Mutating an antibody Fv against a Veillonella DUF3343 protein

The target was a DUF3343 domain-containing protein from Veillonella.

Target sequence: YYKSVRYYGFYCRRKFSEIIMDIVILFTSYYFADKTDKILTKEGLDFKLIPVPTEISDACGLAIRIKPELLTSVQQIMEENRISSSHIYYYEKGKKPILYK

Starting Fv: VH: EVQLLESGGGLVQPGGSLRLSCAASGLTISGIRMTWVRQAPGKGLEWVSGIGYTDSMTYYADSVKGRFTISRDNSKNTLYLQMNSLRAEDTAVYYCAKEIRPSSSALYWGQGTLVTVSS VL: DIQMTQSPSSLSASVGDRVTITCRSSQGDENYFAWYQQKPEKAPQSLIYAASNLESGVPSRFSGSGSGTDFTLTISNLQPEDFATYYCQQFDKGYYTFGGGTKVEIK

Predicted structure:
Amino acid sequence: YYKSVRYYGFYCRRKFSEIIMDIVILFTSYYFADKTDKILTKEGLDFKLIPVPTEISDACGLAIRIKPELLTSVQQIMEENRISSSHIYYYEKGKKPILYK
Amino acid sequence: EVQLLESGGGLVQPGGSLRLSCAASGLTISGIRMTWVRQAPGKGLEWVSGIGYTDSMTYYADSVKGRFTISRDNSKNTLYLQMNSLRAEDTAVYYCAKEIRPSSSALYWGQGTLVTVSS
Amino acid sequence: DIQMTQSPSSLSASVGDRVTITCRSSQGDENYFAWYQQKPEKAPQSLIYAASNLESGVPSRFSGSGSGTDFTLTISNLQPEDFATYYCQQFDKGYYTFGGGTKVEIK
């Protein structure tokens, strides 16, 4: 008996092939979004600064989009720099976002 | 206590190969930025190669590009530097180093391992 | 590519002196700028991070300053144990650049 999902390293392959979602991080202010953009650029990370997707919120704002593997490192960078985020989502265009935190 | 212990240095002929290891204890090295820096006898510090927050984020100085490969084995908590096509100018003490904290670039250094490339 | 020019390459000073070491960086960023001390036959040790923040345990006679292209390490009240070589370092997008080093000799 192998759980096809509960064990992300070996059988999450089936779940990954069904759902491929990025991470979108929202900020409490434009200032924090801009600061994060500058820091992650200097770090050489692969990310995008985007308008908050309409699937997530109707409010105007900026967010960053990253691959899931970078989330822990980006959160550590943000903590070190005292950057406040509001919400973090699993995101795929055209689909209902899933709240991570 | 955090420790970085380099090994694998030694005497090697030009054109030869060596693999350096940096065994870490007191921390988990997955997901942190690490680097190799070398110092030729009586000379300054020269950055060689780095690995970023993911194992595919790899960086090389122009002087070693195509000859050296940095990698990380997270199950052994060990950083590697595979050095091929070695030259006399690669003779140096090789230091393993890790970021002390995210986003500041300051490094914590191991003790170094000597590589001598000589006929 | 970041170009780093560290000066002087060496200096001699007496115990109690104030000494100043400079680095000029072609694309400096104080948040990613560090200073190291290296004693003979030892690994370098971090002294200052983010241009001006002292690492834990570093004596307050060490100070760093600078932004943009010009960075300075100052040692006030020089002590015998400060005999060492000092290096500046810049980081950008995965790449590290070191200054050429400054050997400080005690008279």
């Amino acid at each position: 008996y192998y759980k096809s999902v509960r064990y992300y390293g070996f059988y999450c392959r089936r779940k990954f092939s069904e759902i491929i979602m990025d991470i979108v991080i929202l900020f409490t202010s434009y200032y924090f979004a801009d600061k994060t953009d500058k820091i992650l650029t200097k770090e050489g990370l692969d990310f995008k600064l985007i308008p908050v997707p309409t699937e997530i919120s109707d409010a105007c704002g900026l967010a960053i989009r990253i691959k899931p593997e970078l989330l822990t490192s980006v959160q550590q960078i943000m903590e070190e720099n005292r950057i406040s985020s509001s919400h973090i989502y699993y995101y795929e265009k055209g689909k209902k976002p899933i709240l991570y935190k | 206590e955090v420790q970085l212990l380099e090994s694998g240095g030694g005497l090697v002929q030009p054109g030869g190969s060596l693999r350096l290891s940096c065994a870490a204890s007191g921390l988990t090295i997955s997901g942190i930025r690490m680097t190799w820096v070398r110092q030729a006898p009586g000379k300054g510090l020269e950055w060689v190669s780095g690995i970023g927050y993911t194992d595919s984020m790899t960086y090389y100085a122009d002087s070693v590009k195509g000859r050296f490969t940095i990698s990380r084995d997270n199950s052994k908590n060990t950083l590697y530097l595979q050095m091929n096509s070695l030259r006399a100018e690669d003779t140096a003490v090789y230091y393993c180093a890790k970021e002390i904290r995210p986003s500041s670039s300051a490094l914590y250094w191991g003790q170094g391992t000597l590589v001598t490339v000589s006929s | 590519d970041i170009q780093m020019t560290q000066s002087p390459s060496s200096l001699s000073a007496s115990v109690g002196d104030r000494v100043t070491i400079t680095c000029r960086s072609s694309q400096g960023d104080e948040n990613y700028f560090a200073w190291y001390q290296q004693k003979p036959e030892k690994a370098p040790q971090s002294l200052i991070y983010a241009a001006s923040n002292l690492e834990s345990g570093v004596p307050s006679r060490f100070s760093g300053s600078g932004s943009g292209t010009d960075f300075t390490l100052t040692i006030s009240n020089l002590q015998p144990e400060d005999f060492a070589t000092y290096y500046c370092q810049q980081f950008d997008k995965g790449y590290y650049t070191f200054g050429g080093g400054t050997k400080v000799e005690i008279k």

Every structure and every verdict on binding here came from computational prediction, not from measurement.

The first candidate changed D to E at position L:29, in CDR-L1 (H: and L: mark the binder's heavy and light chains, each numbered sequentially). It was predicted to be harmless but no improvement, so the starting design remained the reference, the best so far. Both side chains lay against target K42, but only aspartate formed a salt bridge, which suggests that this bridge was dispensable.

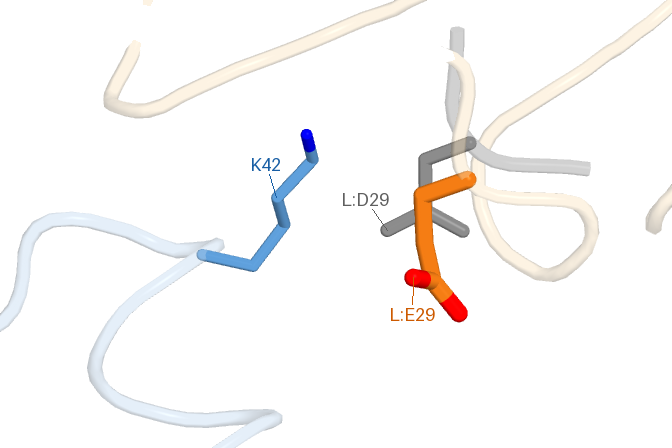
D to E at position L:29 beside target K42, with the old side chain gray, the new one orange and the target's residues blue. In every panel, a dashed line is a polar contact in that particular model; some don't hold up in repeat predictions, and the text doesn't count them.

Changing P to V at position H:102, in CDR-H3, ranked higher. Proline had rested on Q76 and I77 of a target helix, and valine kept those contacts while also reaching E80. Its compact, branched side chain may have suited the helix surface, or removing the proline ring may have freed the loop. This candidate became the reference.

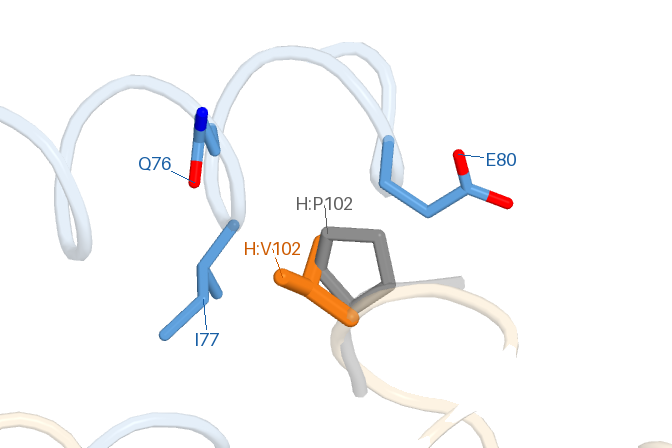
P to V at position H:102, with target Q76, I77 and E80.

The mutation F to Y at position L:91, in CDR-L3, was predicted to be harmful and was dropped. Phenylalanine only grazed target K42 and E43, whereas tyrosine pressed against E43 and hydrogen-bonded to its backbone. These added contacts did not explain the decline.

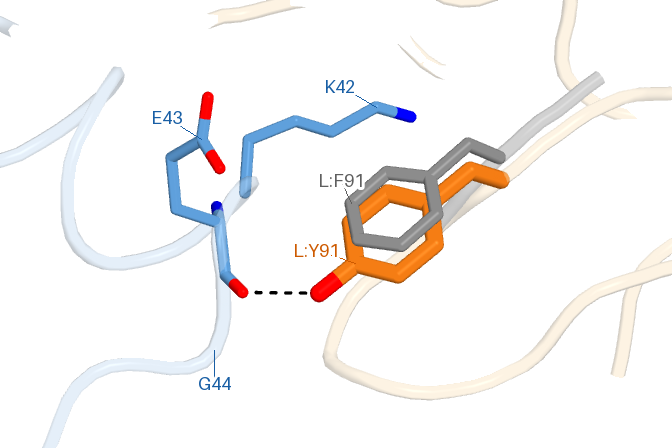
F to Y at position L:91, with target K42, E43 and G44.

Pairing V to L at position H:102 with F to Y at position L:91 ranked far lower than the reference. The tyrosine behaved as before, but leucine held only target Q76, giving up I77 and E80, and L:K93 lost its packing against target K42. Since tyrosine alone had cost less, leucine probably added to the harm by fitting the helix poorly.

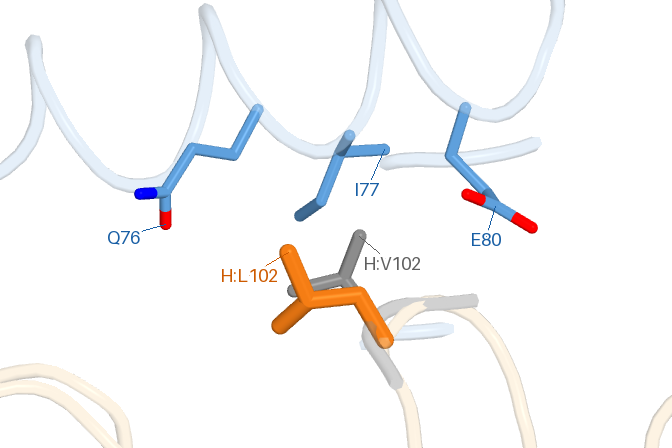
V to L at position H:102, with target Q76, I77 and E80.

A candidate with R to F at position H:101, in CDR-H3, ranked lower and was set aside. In the reference, arginine scarcely reached target E80. Phenylalanine settled against it, while target E43 gained a hydrogen bond from H:S103 and packing from L:F91. Removing a positive charge near an acidic residue might have mattered, but the contacts offered no clear cause.

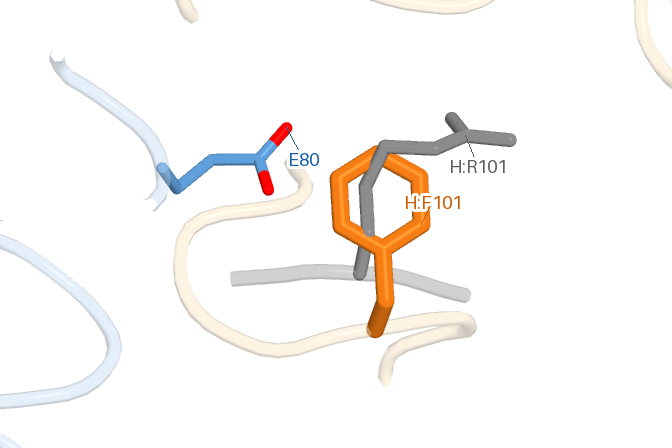
R to F at position H:101, with target E80.

Next came K to F at position L:93, in CDR-L3, which was predicted to be very harmful. Lysine had lain along target T41 and K42, with a hydrogen bond joining its backbone to that of K42. The candidate could not be placed reliably on the target, so its contacts were unknown. A rigid ring may not have fitted where the flexible lysine did.

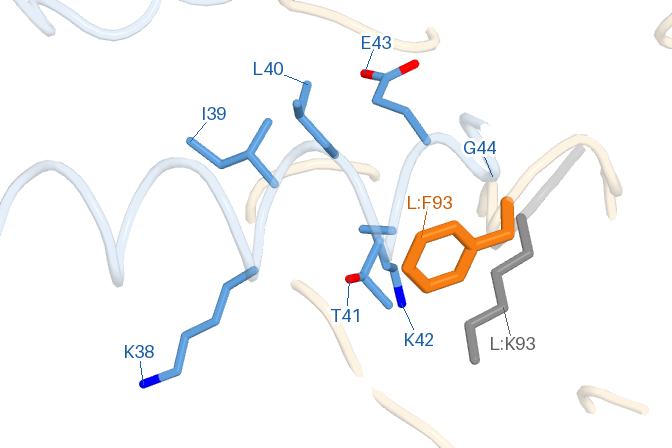
K to F at position L:93, overlaid on the reference pose near target T41, K42, E43 and G44.

Together, M to Q at position H:57, in CDR-H2, and F to Y at position L:91 ranked lower, leaving the reference unchanged. Glutamine traded methionine's nonpolar contact with target L45 for a hydrogen bond to the backbone of target G44. Tyrosine again bonded to the backbone of target E43, while H:R33 lost its own bond there. Tyrosine alone had also ranked lower, so glutamine could not be singled out for blame.

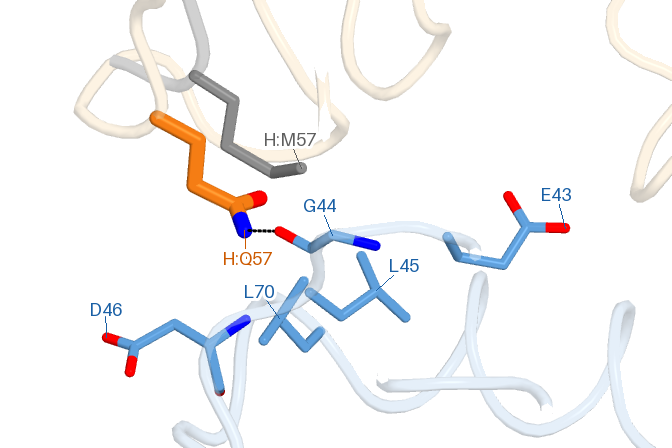
M to Q at position H:57, with target G44, L45 and D46.

Another candidate combined E to P at position H:99 with R to F at position H:101, both in CDR-H3. It ranked far higher and became the reference. Neither residue at H:99 touched the target consistently, and H:F101 again leaned on target E80. The backbone of H:V102 gained a hydrogen bond to E80, H:S103 replaced H:V102 against target I77, and H:Y53 gained packing on target E43, although H:R33 lost its bond to the E43 backbone.

Because phenylalanine alone had ranked lower against the same reference, proline made the difference, plausibly by shaping the loop or removing a negative charge near an acidic surface. Proline was never tried alone, so it may have needed the phenylalanine too.

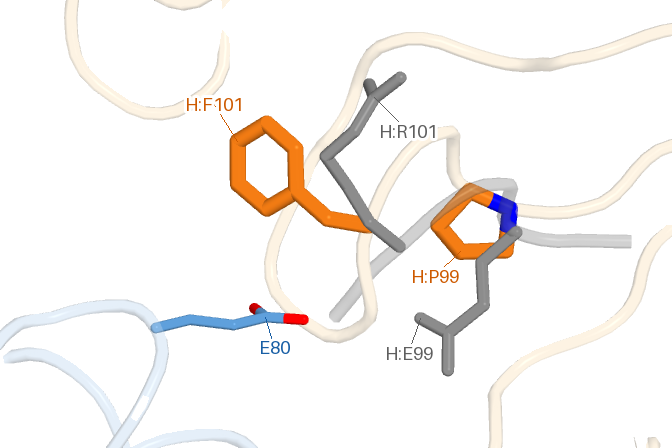
E to P at position H:99 and R to F at position H:101, with target E80.

With F to W at position L:91, the design ranked far lower. Phenylalanine by now rested on target E43. Tryptophan reached K42 as well, and H:S103 came against E43, but H:T54, H:M57 and L:D29 lost their packing on target E69, L45 and K42, respectively. Such scattered losses suggest that the larger ring shifted the Fv on the target.

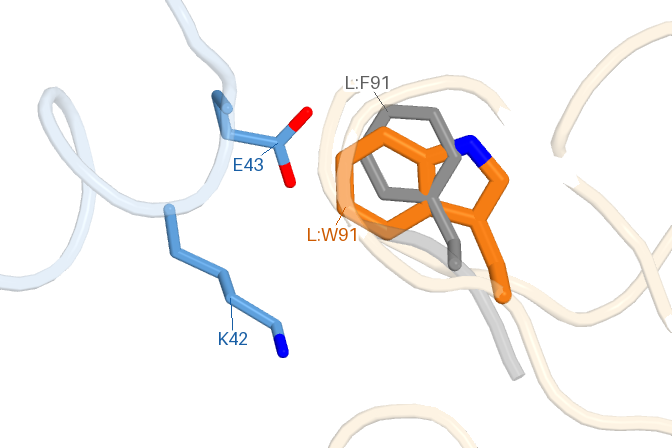
F to W at position L:91, with target K42 and E43.

The combination of V to K at position H:102 and D to E at position L:29 was predicted to be strongly harmful. Lysine kept the backbone bond to target E80, stretched across S73, Q76 and I77, and hydrogen-bonded to Q76. Glutamate again lacked the salt bridge to target K42. As that mutation had been harmless in the starting design, suspicion fell on lysine, whose charge may be costly to bury, but no candidate isolated it.

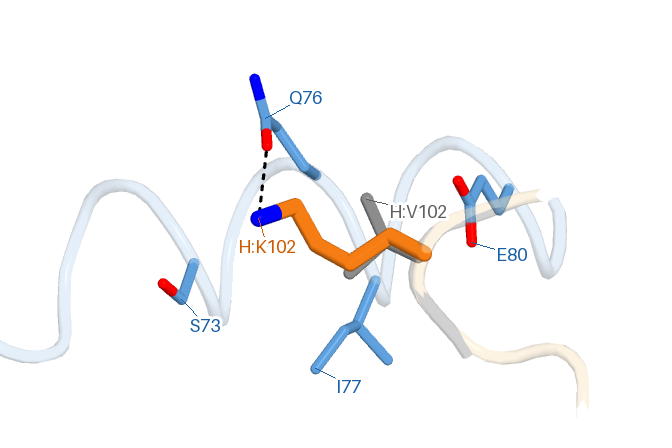
V to K at position H:102, with target S73, Q76, I77 and E80.

Changing S to G at position H:103, in CDR-H3, ranked far lower. Serine had sat against target I77 and hydrogen-bonded to E80 and N81, with its backbone also bonding to E80. Glycine merely brushed target E43. In addition, H:V102 let go of E80 and L:Y32 lost its packing on E43. The small hydroxyl side chain seemed to anchor the loop, and glycine's flexibility may have deepened the loss.

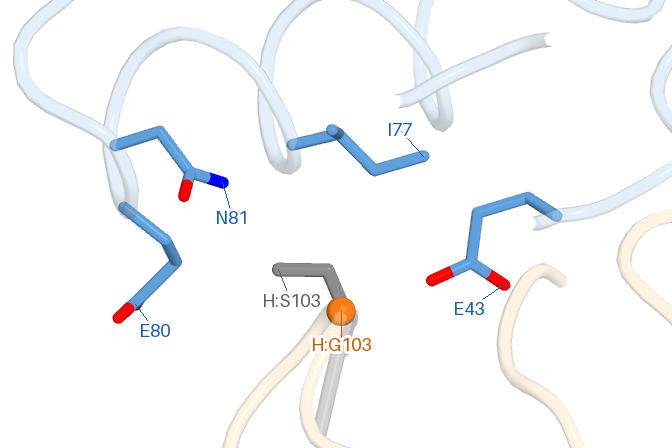
S to G at position H:103, with target E43, I77, E80 and N81.

A candidate carrying M to F at position H:57 and F to Y at position L:91 ranked higher and became the reference. H:F57 lay against target D46, whereas methionine had touched L45, and L:Y91 made its usual bond to the backbone of target E43. H:V102 shifted its packing from target E80 to I77, and L:K93 left target G44. Tyrosine had been unfavorable before, but both its partner mutation and CDR-H3 now differed, so the credit belonged to the pair in this setting.

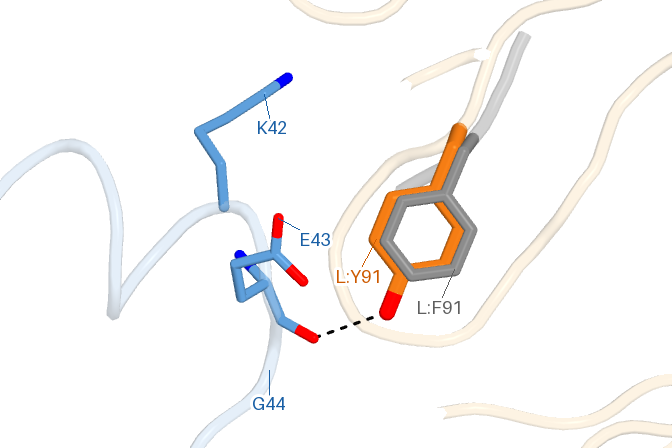
F to Y at position L:91, with target K42, E43 and G44.

The mutation F to Y at position H:57 was predicted to be harmful and was not kept. The ring stayed against target D46, and the new hydroxyl hydrogen-bonded to it. That bond may not have repaid the cost of stripping water from both polar groups.

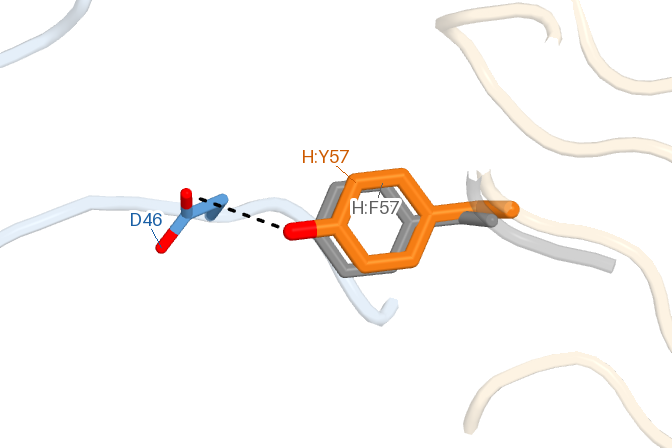
F to Y at position H:57, with target D46.

Combining S to T at position H:103 with Y to G at position L:32, in CDR-L1, ranked far lower. No dependable pose emerged. In the reference, serine had engaged target I77, E80 and N81, while tyrosine had covered target K42 and E43 and hydrogen-bonded to E43. Crowding by threonine's extra methyl group, loss of the ring, or both could have been responsible.

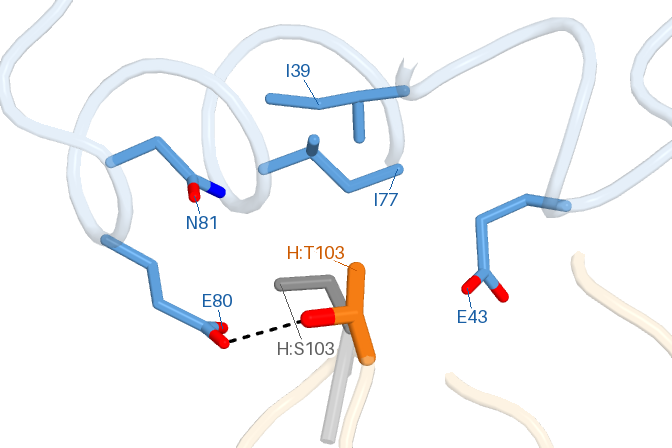
S to T at position H:103, with target I39, E43, I77, E80 and N81.

The pair Y to V at position L:91 and K to L at position L:93 was predicted to be very harmful. Its placement on the target was also uncertain. Valine had no hydroxyl to replace tyrosine's bond to target E43, and leucine replaced the lysine that had lined target T41 and K42. Their effects could not be separated, though the result echoed the earlier hydrophobic mutation at L:93.

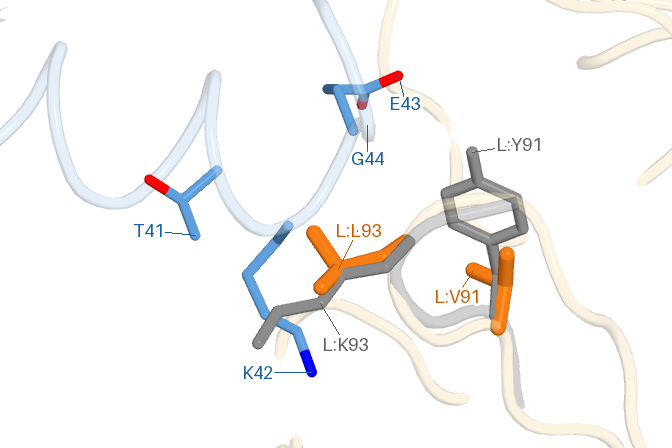
Y to V at position L:91 and K to L at position L:93, overlaid on the reference pose with target T41, K42, E43 and G44.

The best design overall ranked far higher than the start. It carried M to F at position H:57, E to P at position H:99, R to F at position H:101, P to V at position H:102 and F to Y at position L:91.

Final Fv: VH: EVQLLESGGGLVQPGGSLRLSCAASGLTISGIRMTWVRQAPGKGLEWVSGIGYTDSFTYYADSVKGRFTISRDNSKNTLYLQMNSLRAEDTAVYYCAKPIFVSSSALYWGQGTLVTVSS VL: DIQMTQSPSSLSASVGDRVTITCRSSQGDENYFAWYQQKPEKAPQSLIYAASNLESGVPSRFSGSGSGTDFTLTISNLQPEDFATYYCQQYDKGYYTFGGGTKVEIK

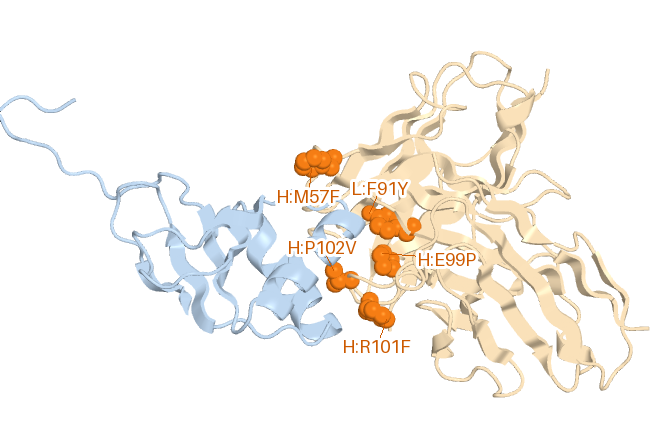
The whole final complex, with the target pale blue, the binder pale orange and the side chains that differ from the start as orange spheres.

The predictions favored a binder that held two helical patches of the target. Around target K42 and E43, they favored complementary charges and tyrosines: L:D29 and L:D92 formed salt bridges with K42, H:R33 formed one with E43, and H:Y53, L:Y32 and L:Y91 hydrogen-bonded to E43. Lysine was preferred at L:93. H:R33, H:Y53 and L:D92 were never varied, so their roles rested on modelled contacts alone.

Along the target helix from Q76 to N81, the predictions favored a compact valine at H:102 and a hydrogen-bonding serine at H:103. Other gains came in pairs: proline at H:99 with phenylalanine at H:101, and phenylalanine at H:57, beside target D46, with tyrosine at L:91.

The predictions argued against glycine at H:103, tryptophan at L:91, tyrosine at H:57 and hydrophobic replacements at L:93, and less directly against longer side chains at H:102 or removing the ring at L:32. They also gave no automatic reward for an extra hydrogen bond or contact, since several candidates gained one and still ranked lower.